# Mutating a minibinder against a SocA-like antitoxin

The target is an antitoxin SocA-like Panacea domain-containing protein.

Target sequence: MTRDEWLVLAIAAADEAGISPIQLQQSVFLFSLKREKDLGPDFYDFEPHNYGSAAKEAEGPFSQALYADLDALVADGLVSKSWQPGAPWSVFRPTERANDWIKDLRREAQKDALSYLEEAVAWVRQLSVYESVHKTASIRVIG

Starting binder: MSEKAKRLLELIEEMEMHMSVDVDEQSPERVKFFLAMLEKKAKSLSPEDRARVEKRMEEFRKKKEKKIEEYRRR

Modelled complex:
């Protein structure tokens, strides 16, 4: 499976509530660490990123390539980026056009890898965005 | 300080985090809506907690005024 196939499966794991781009970065980072040997050299690399002024030492993982792939999925109409008055920031969701593709990907994916990805997304989404950045920042990332 | 006030201050930090990765979050319309939402939520706080949150909101607003100028230069 390619990295963008894993990316769309991560977005789909968040259900109808959607996932913020920061939550997505953290979830895919955790997945990459656990499945490093299975993901090959073309999977996302993560580098330290300064997420904000209040987190003076909270440099968290970030992949520009992941964000570029995310933008491409939105441009292709397979993922929606939406902002609504009840939310302070945009969230990402799969579109209806992606439904059959996602079903096929879930069938083809190794079950243990998919299960871990879904667990990582669920865990990250149980945290506040603030907590998720600080908890992943404590994991050593070779920058 | 109340738990609600702490959560509002944390929410400002989370918004700054999103702005650090996505230029669409920095738009003047999004900033205005976000500050209006915080103002509504802060009305239920004690005067002391409201003053703390409002001070941080003003710092956020001033910081984003600089970013709006940079955005318009694109």
């Amino acid at each position: 499976m390619t990295r963008d196939e894993w990316l769309v499966l991560a977005i789909a794991a968040a259900d109808e509530a959607g996932i913020s781009p920061i939550q997505l970065q953290q979830s895919v980072f955790l997945f990459s660490l656990k499945r490093e040997k299975d993901l090959g050299p073309d999977f996302y690399d993560f580098e330290p990123h300064n997420y904000g002024s209040a987190a003076k030492e909270a440099e968290g993982p970030f992949s520009q390539a992941l964000y570029a792939d995310l933008d491409a999925l939105v441009a292709d109409g397979l993922v929606s980026k939406s902002w609504q008055p009840g939310a302070p920031w945009s969230v990402f969701r799969p579109t209806e056009r992606a439904n059959d593709w996602i079903k096929d990907l879930r069938r083809e994916a190794q079950k243990d890898a998919l299960s871990y990805l879904e667990e990582a997304v669920a865990w990250v989404r149980q945290l506040s965005v603030y907590e998720s950045v600080h908890k992943t920042a404590s994991i050593r990332v070779i920058g | 300080m109340s738990e609600k006030a702490k959560r509002l201050l944390e929410l400002i930090e989370e918004m700054e985090m999103h702005m650090s990765v996505d230029v669409d979050e920095q738009s003047p319309e999004r900033v205005k809506f976000f500050l209006a939402m915080l103002e509504k939520k802060a009305k239920s706080l004690s005067p002391e907690d409201r003053a703390r949150v409002e001070k941080r909101m003003e710092e956020f607003r001033k910081k984003k005024e600089k970013k709006i100028e940079e955005y318009r230069r694109r």

Every structure and every change in binding described here is computed, not measured.

## Round 1: E10->Q

Does E10->Q leave the binder binding better or worse than the starting design?

Prediction: Better. In the binder's first helix, glutamine still rests against target Y130 and adds a hydrogen bond to target S128. That bond or the removal of a charge may explain the gain. The mutation enters the working design.

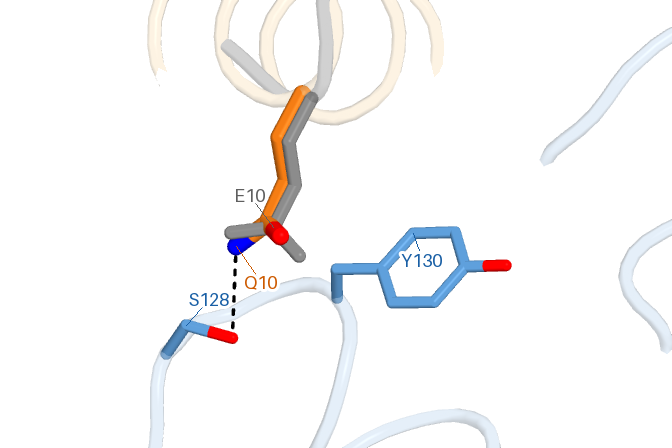
E10->Q beside target S128 and Y130, with the old side chain gray, the new one orange and target residues blue. Dashes in these pictures mark polar contacts in a single prediction; the discussion ignores those that don't recur across predictions.

## Round 2: R74->Q

Should R74->Q strengthen or weaken binding?

Prediction: Neither; binding stays about the same. The binder's last residue makes no lasting target contact in either form. R74 stays.

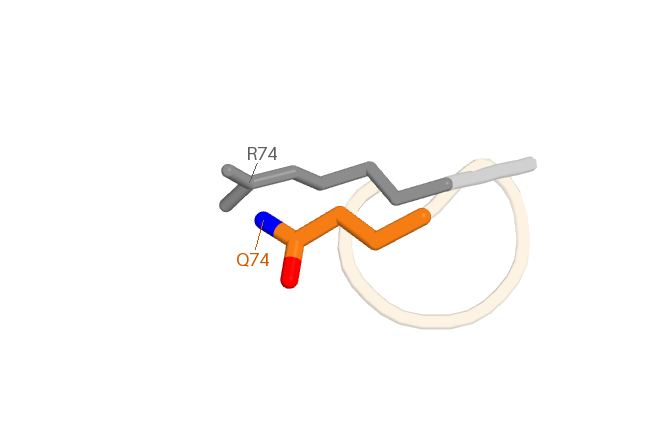
R74->Q, with no target residue near enough to draw.

## Round 3: F33->S

Is F33->S likely to hurt the interaction?

Prediction: No, it should help. Phenylalanine in the binder's second helix lies against target W83 and P85, while serine touches only W83. The contacts do not explain the gain, though a small side chain may fit this target loop more easily. S33 is carried forward.

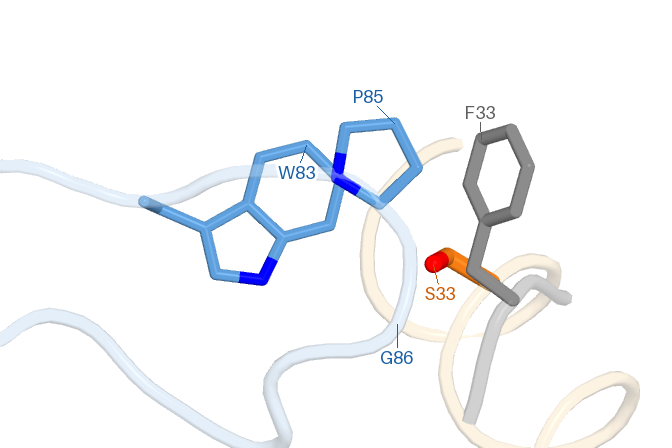
F33->S with target W83, P85 and G86.

## Round 4: M17->I, H18->Q and S33->E

True or false: combining M17->I, H18->Q and S33->E costs binding.

Prediction: True, and heavily, with no reliable bound arrangement emerging. In the working design, binder M17 meets target Y51, Y130 and V133. Binder H18 hydrogen-bonds to target S20 and nestles among target P21, I22, W89 and V129, while binder S33 touches target W83. The loss cannot be assigned to one mutation, and all are dropped.

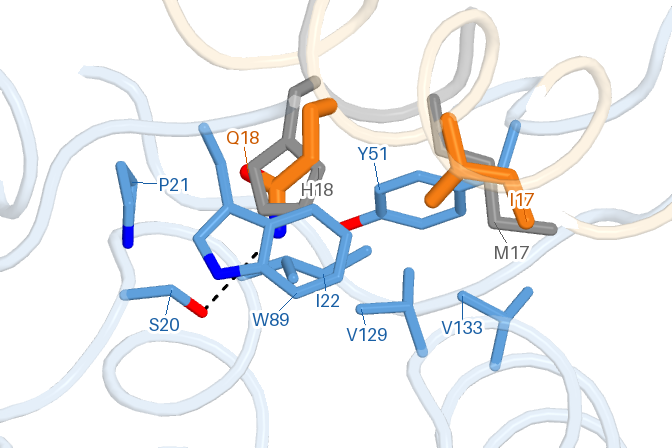
M17->I and H18->Q among target S20, P21, I22, Y51, W89, V129 and V133.

## Round 5: M17->G, S20->I and D24->A

Do M17->G, S20->I and D24->A make a better binder than the working design?

Prediction: No, a far poorer one, whose placement is uncertain. Glycine removes binder M17's nonpolar side chain and tends to loosen helices. Isoleucine cannot make binder S20's hydrogen bond to target H49, nor alanine binder D24's salt bridge to target K81. Any of these could matter, and none is kept.

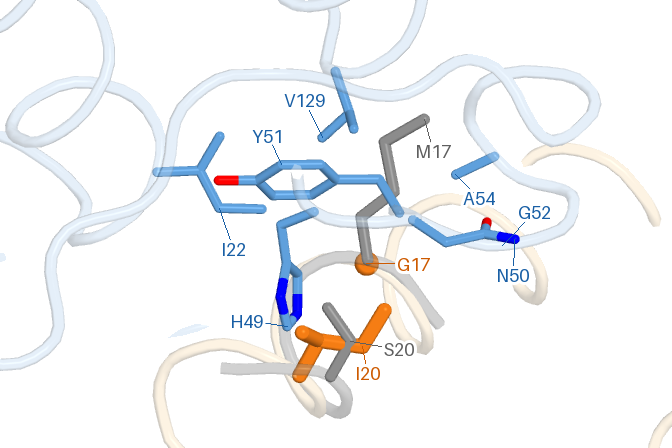
M17->G and S20->I near target I22, H49, Y51 and V129.

## Round 6: E14->I, E16->Q and M37->R

Is the combination of E14->I, E16->Q and M37->R an upgrade?

Prediction: No, a steep downgrade, with no dependable model of the complex. Binder E14 normally lies against target W89, V129 and Y130 and hydrogen-bonds to the backbone of the latter two, which isoleucine's side chain cannot do. Binder E16 only grazes target Y51, as binder M37 does target G86 and P88. E14 is a plausible suspect, but it is not changed alone. The set is discarded.

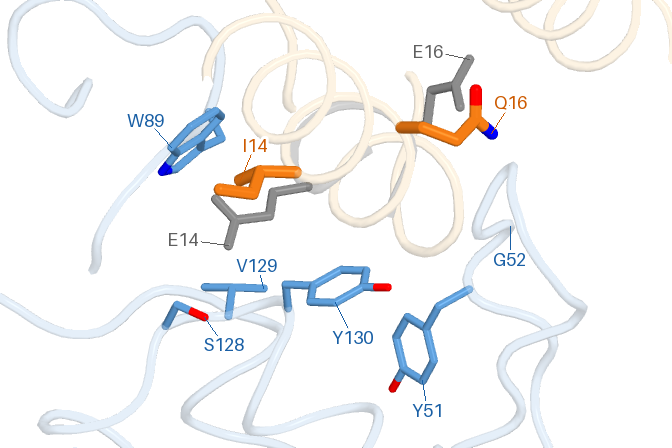
E14->I and E16->Q near target Y51, W89, S128, V129 and Y130.

## Round 7: E16->A

Does E16->A leave binding better or worse?

Prediction: Worse. Glutamate in the first helix only brushes target Y51, and alanine brushes target Y51 and S53. Binder E13 even gains a hydrogen bond to target S53, so the contacts leave the loss unexplained. E16 stays.

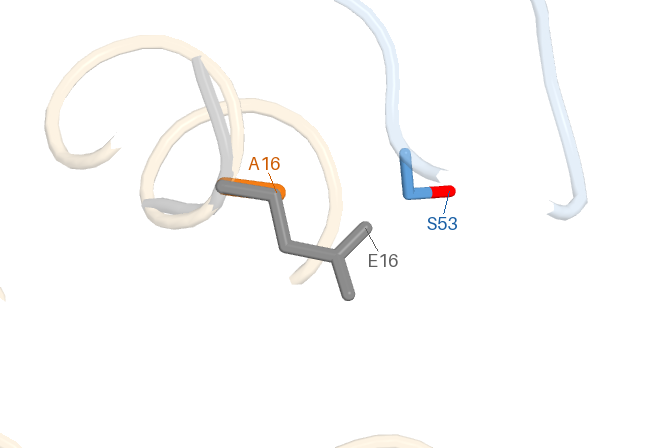
E16->A beside target S53.

## Round 8: E14->D, H18->Q and R30->T

Should E14->D, H18->Q and R30->T together strengthen or weaken binding?

Prediction: They weaken it greatly, and the binder finds no convincing position. Aspartate keeps binder E14's charge but may fall short of the backbone of target V129 and Y130. Glutamine replaces binder H18's well-surrounded ring. Threonine lacks the reach of binder R30, which lies on target W83 and hydrogen-bonds to target S90. The effects cannot be separated, and all are rejected.

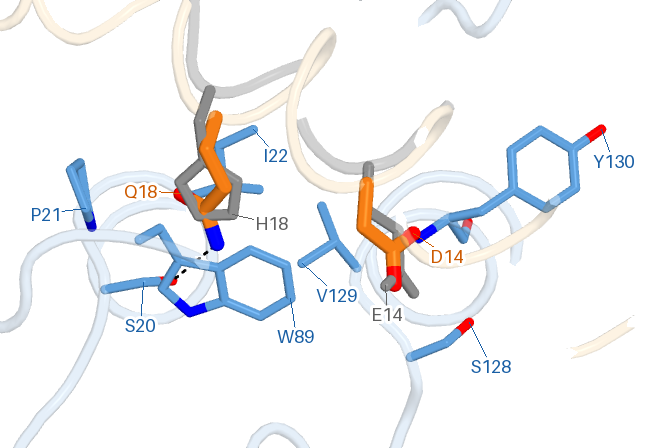
H18->Q and E14->D among target S20, P21, I22, W89, S128, V129 and Y130.

## Round 9: E25->Q

Is E25->Q likely to hurt the interaction?

Prediction: Yes, badly. From the binder's loop, glutamate rests on target W89 and hydrogen-bonds to both the backbone and side chain of target S90. Glutamine touches target W83 and W89 but bonds to the target's P88 backbone instead. Binder R30 also loses target S90 and binder S33 loses target W83, although binder D22 picks up a bond to S90.

Carboxylate accepts hydrogen bonds at both oxygens, so swapping one for a donor plausibly disrupts this network. E25 stays.

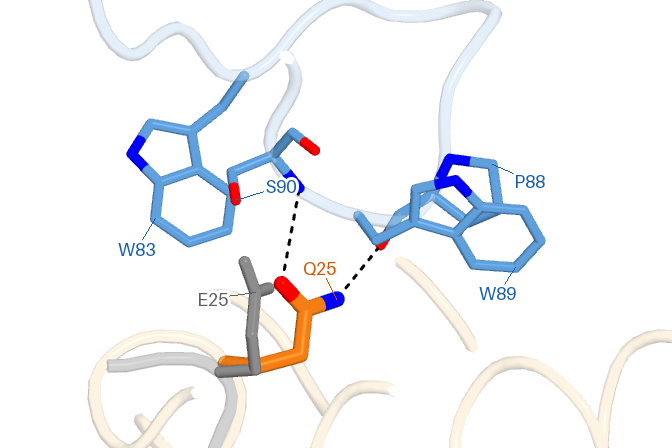
E25->Q with target W83, P88, W89 and S90.

## Round 10: M15->F

True or false: M15->F costs binding.

Prediction: True. Methionine in the first helix skims target P88 and W89, whereas phenylalanine presses on P88 alone. Binder V21 and M37 gain contact with target I22 and G86, respectively. The added contacts do not explain the loss, though a rigid ring may fit awkwardly here. The mutation is dropped.

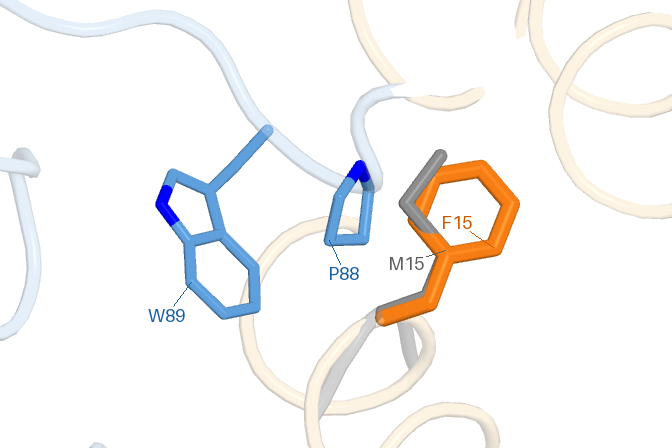
M15->F beside target P88 and W89.

## Round 11: E14->R, S33->Q and K63->R

Do E14->R, S33->Q and K63->R make a better binder?

Prediction: No, a much poorer one, with no trustworthy bound structure. Arginine puts a hydrogen-bond donor where binder E14 accepts bonds from the backbone of target V129 and Y130. Binder S33 grows beside target W83, while binder K63, in the third helix, had only grazed target S53. The charge reversal is a likely but unproven cause. None is kept.

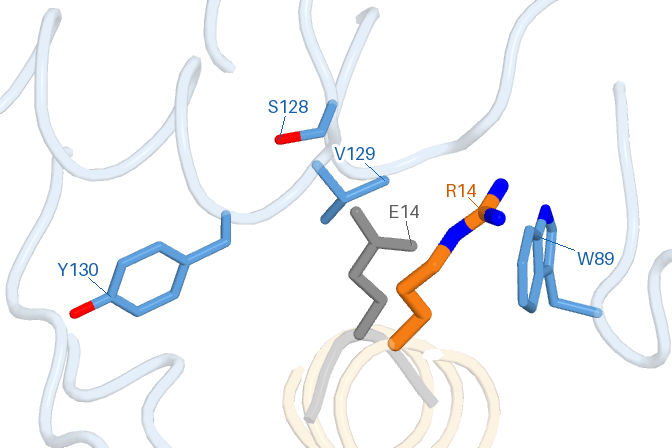
E14->R near target W89, S128, V129 and Y130.

## Round 12: D22->F

Is D22->F an upgrade?

Prediction: No, a large downgrade. This binder loop aspartate hydrogen-bonds to target Y67 and forms a salt bridge with target K81. Phenylalanine lies against target P21 and Y67 but makes neither bond, and binder L11 loses target W89. New packing, including binder M15 on target P88, apparently cannot replace the polar pairing. D22 stays.

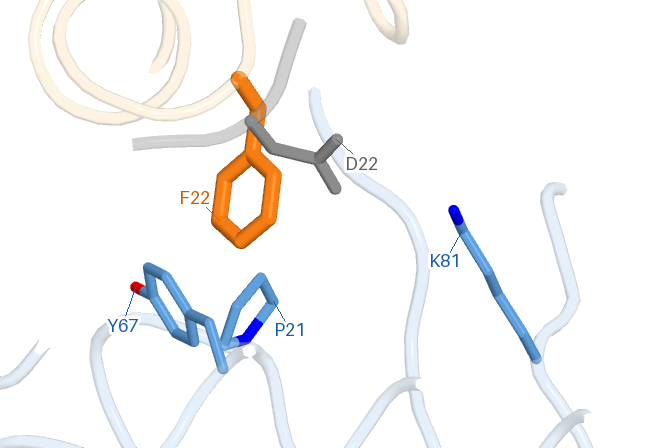
D22->F with target P21, Y67 and K81.

## Round 13: M37->K

Does M37->K leave binding better or worse?

Prediction: Far worse. Methionine in the second helix lightly touches target G86 and P88. Lysine settles against G86 and hydrogen-bonds to its backbone, and binder M17 gains target V129. These contacts do not explain the drop, but partly burying a charge may cost more than the bond returns. M37 stays.

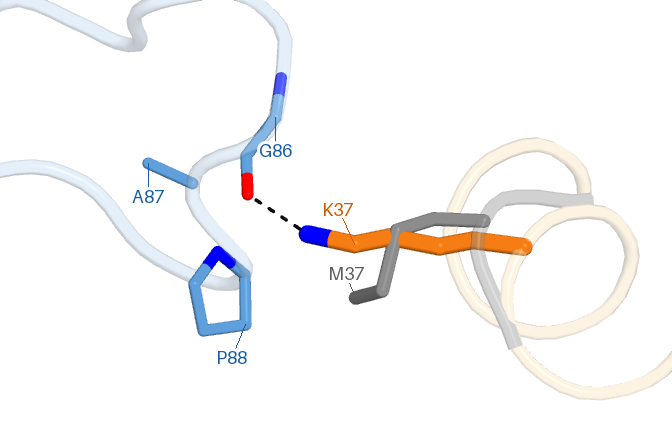
M37->K beside target G86, A87 and P88.

## Round 14: S20->Y

Should S20->Y strengthen or weaken binding?

Prediction: It weakens it. The binder's serine, late in the first helix, hydrogen-bonds to target H49. Tyrosine trades that bond for packing against target H49 and Y51, and neighboring binder V21 loses contact with H49. A small polar group seems to fit better, and the serine stays.

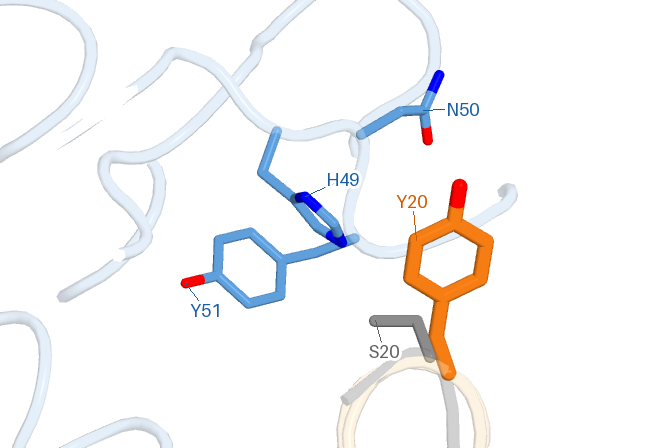
S20->Y with target H49, N50 and Y51.

## Round 15: M15->K, V21->I and R52->I

Are M15->K, V21->I and R52->I together likely to hurt the interaction?

Prediction: No, they should help. Binder K15 replaces a glancing touch with a hydrogen bond to the target's P88 backbone. Binder I21 keeps valine's contacts with target H49, Y51, F62 and Y67 and adds target P21 and I22, perhaps filling this largely aromatic pocket more fully. Binder S20 gains contact with target Y51, while binder position 52 has no lasting contact either way. No single mutation can take the credit, and all enter the working design.

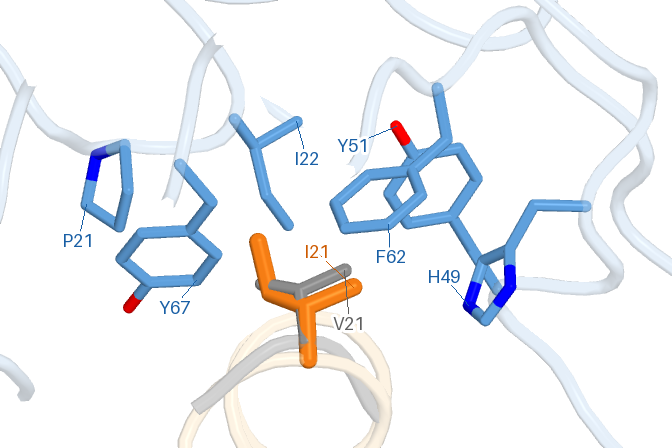
V21->I among target P21, I22, H49, Y51, F62 and Y67.

## Round 16: K66->R

True or false: K66->R costs binding.

Prediction: False; binding is about unchanged. This third-helix position keeps its positive charge, and neither side chain steadily engages the target. K66 stays.

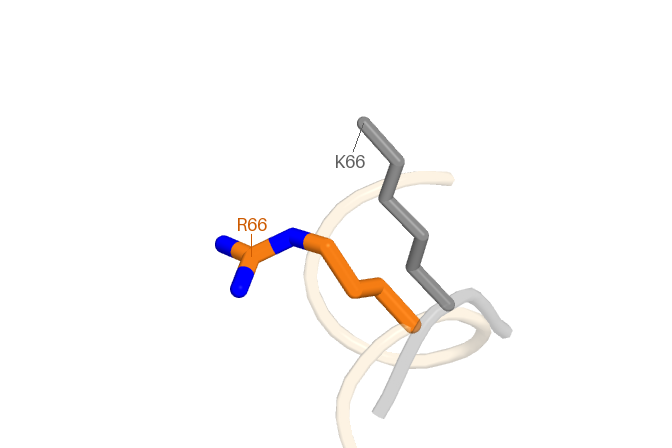
K66->R, with no target residue within drawing range.

## Round 17: V23->K, K40->E and K66->R

Do V23->K, K40->E and K66->R make a better binder?

Prediction: No, it is on par with the working design. These positions, in the binder's loop, second helix and third helix, lack lasting target contacts before and after, which may be why the charge changes are tolerated. None is carried forward.

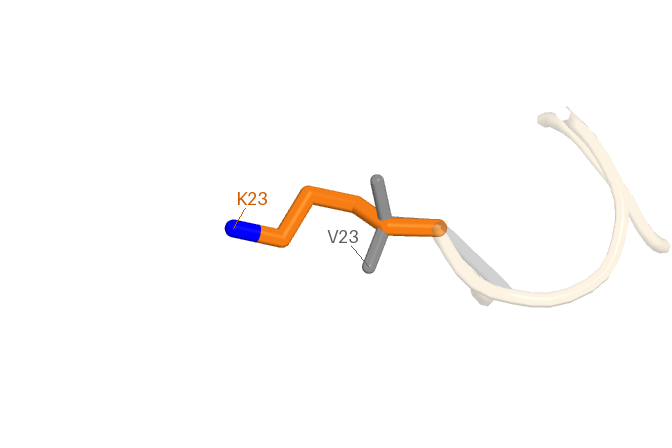
V23->K, with no target residue close enough to show.

## Round 18: H18->Q

Is H18->Q an upgrade?

Prediction: No, a severe downgrade. Glutamine keeps the hydrogen bond to target S20, still touches target I22 and W89, and adds a bond to I22's backbone. However, it loses histidine's packing against target S20, P21 and V129, and binder S20 loses target Y51. Gains elsewhere, including binder K15 on target W89, do not compensate.

The ring's shape therefore seems important, and its removal may have contributed in rounds 4 and 8. H18 stays.

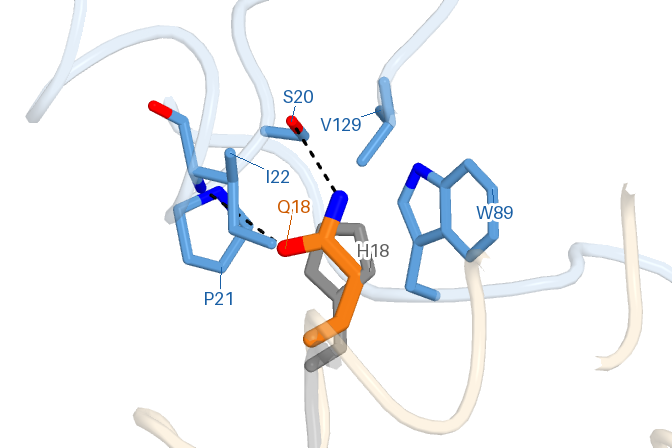
H18->Q among target S20, P21, I22, W89 and V129.

## What this target wants from a binder

The best design comes from round 15 and carries E10->Q, M15->K, V21->I, F33->S and R52->I. It is predicted to bind far better than the starting design, with a confidently modelled interface. In that model, binder S33 hydrogen-bonds to the target's G86 backbone, while binder Q10 touches target Y130 without its earlier bond to target S128.

Final binder: MSEKAKRLLQLIEEKEMHMSIDVDEQSPERVKSFLAMLEKKAKSLSPEDRAIVEKRMEEFRKKKEKKIEEYRRR

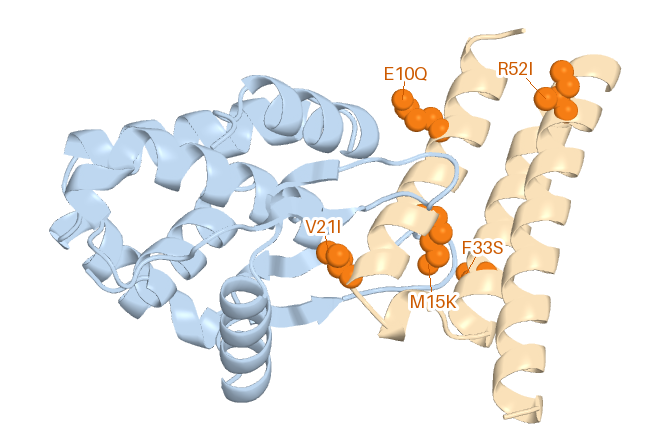
The final complex, with the target pale blue, the binder pale orange and side chains that differ from the start as orange spheres.

The predictions favor an interface carried by the binder's first helix and the following loop. Single mutations most clearly support a histidine ring at 18 among target P21, I22, W89 and V129, aspartate at 22 for target Y67 and K81, and glutamate at 25 for target S90. They also favor glutamine at 10, glutamate at 16, small serines at 20 and 33, and methionine over lysine at 37.

Other preferences rest on contacts and combined mutations. On that weaker evidence, the models favor binder E14 against the backbone of target V129 and Y130, nonpolar M17 and I21 around target Y51, K15 at target P88, D24 at target K81, and R30 at target W83 and S90.

The predictions argue against bulky aromatics at binder positions 15, 20, 22 and 33, and against glutamine at 18 or 25, however conservative it looks. For this target, they favor preserving close fit and existing polar partnerships over simply adding contacts.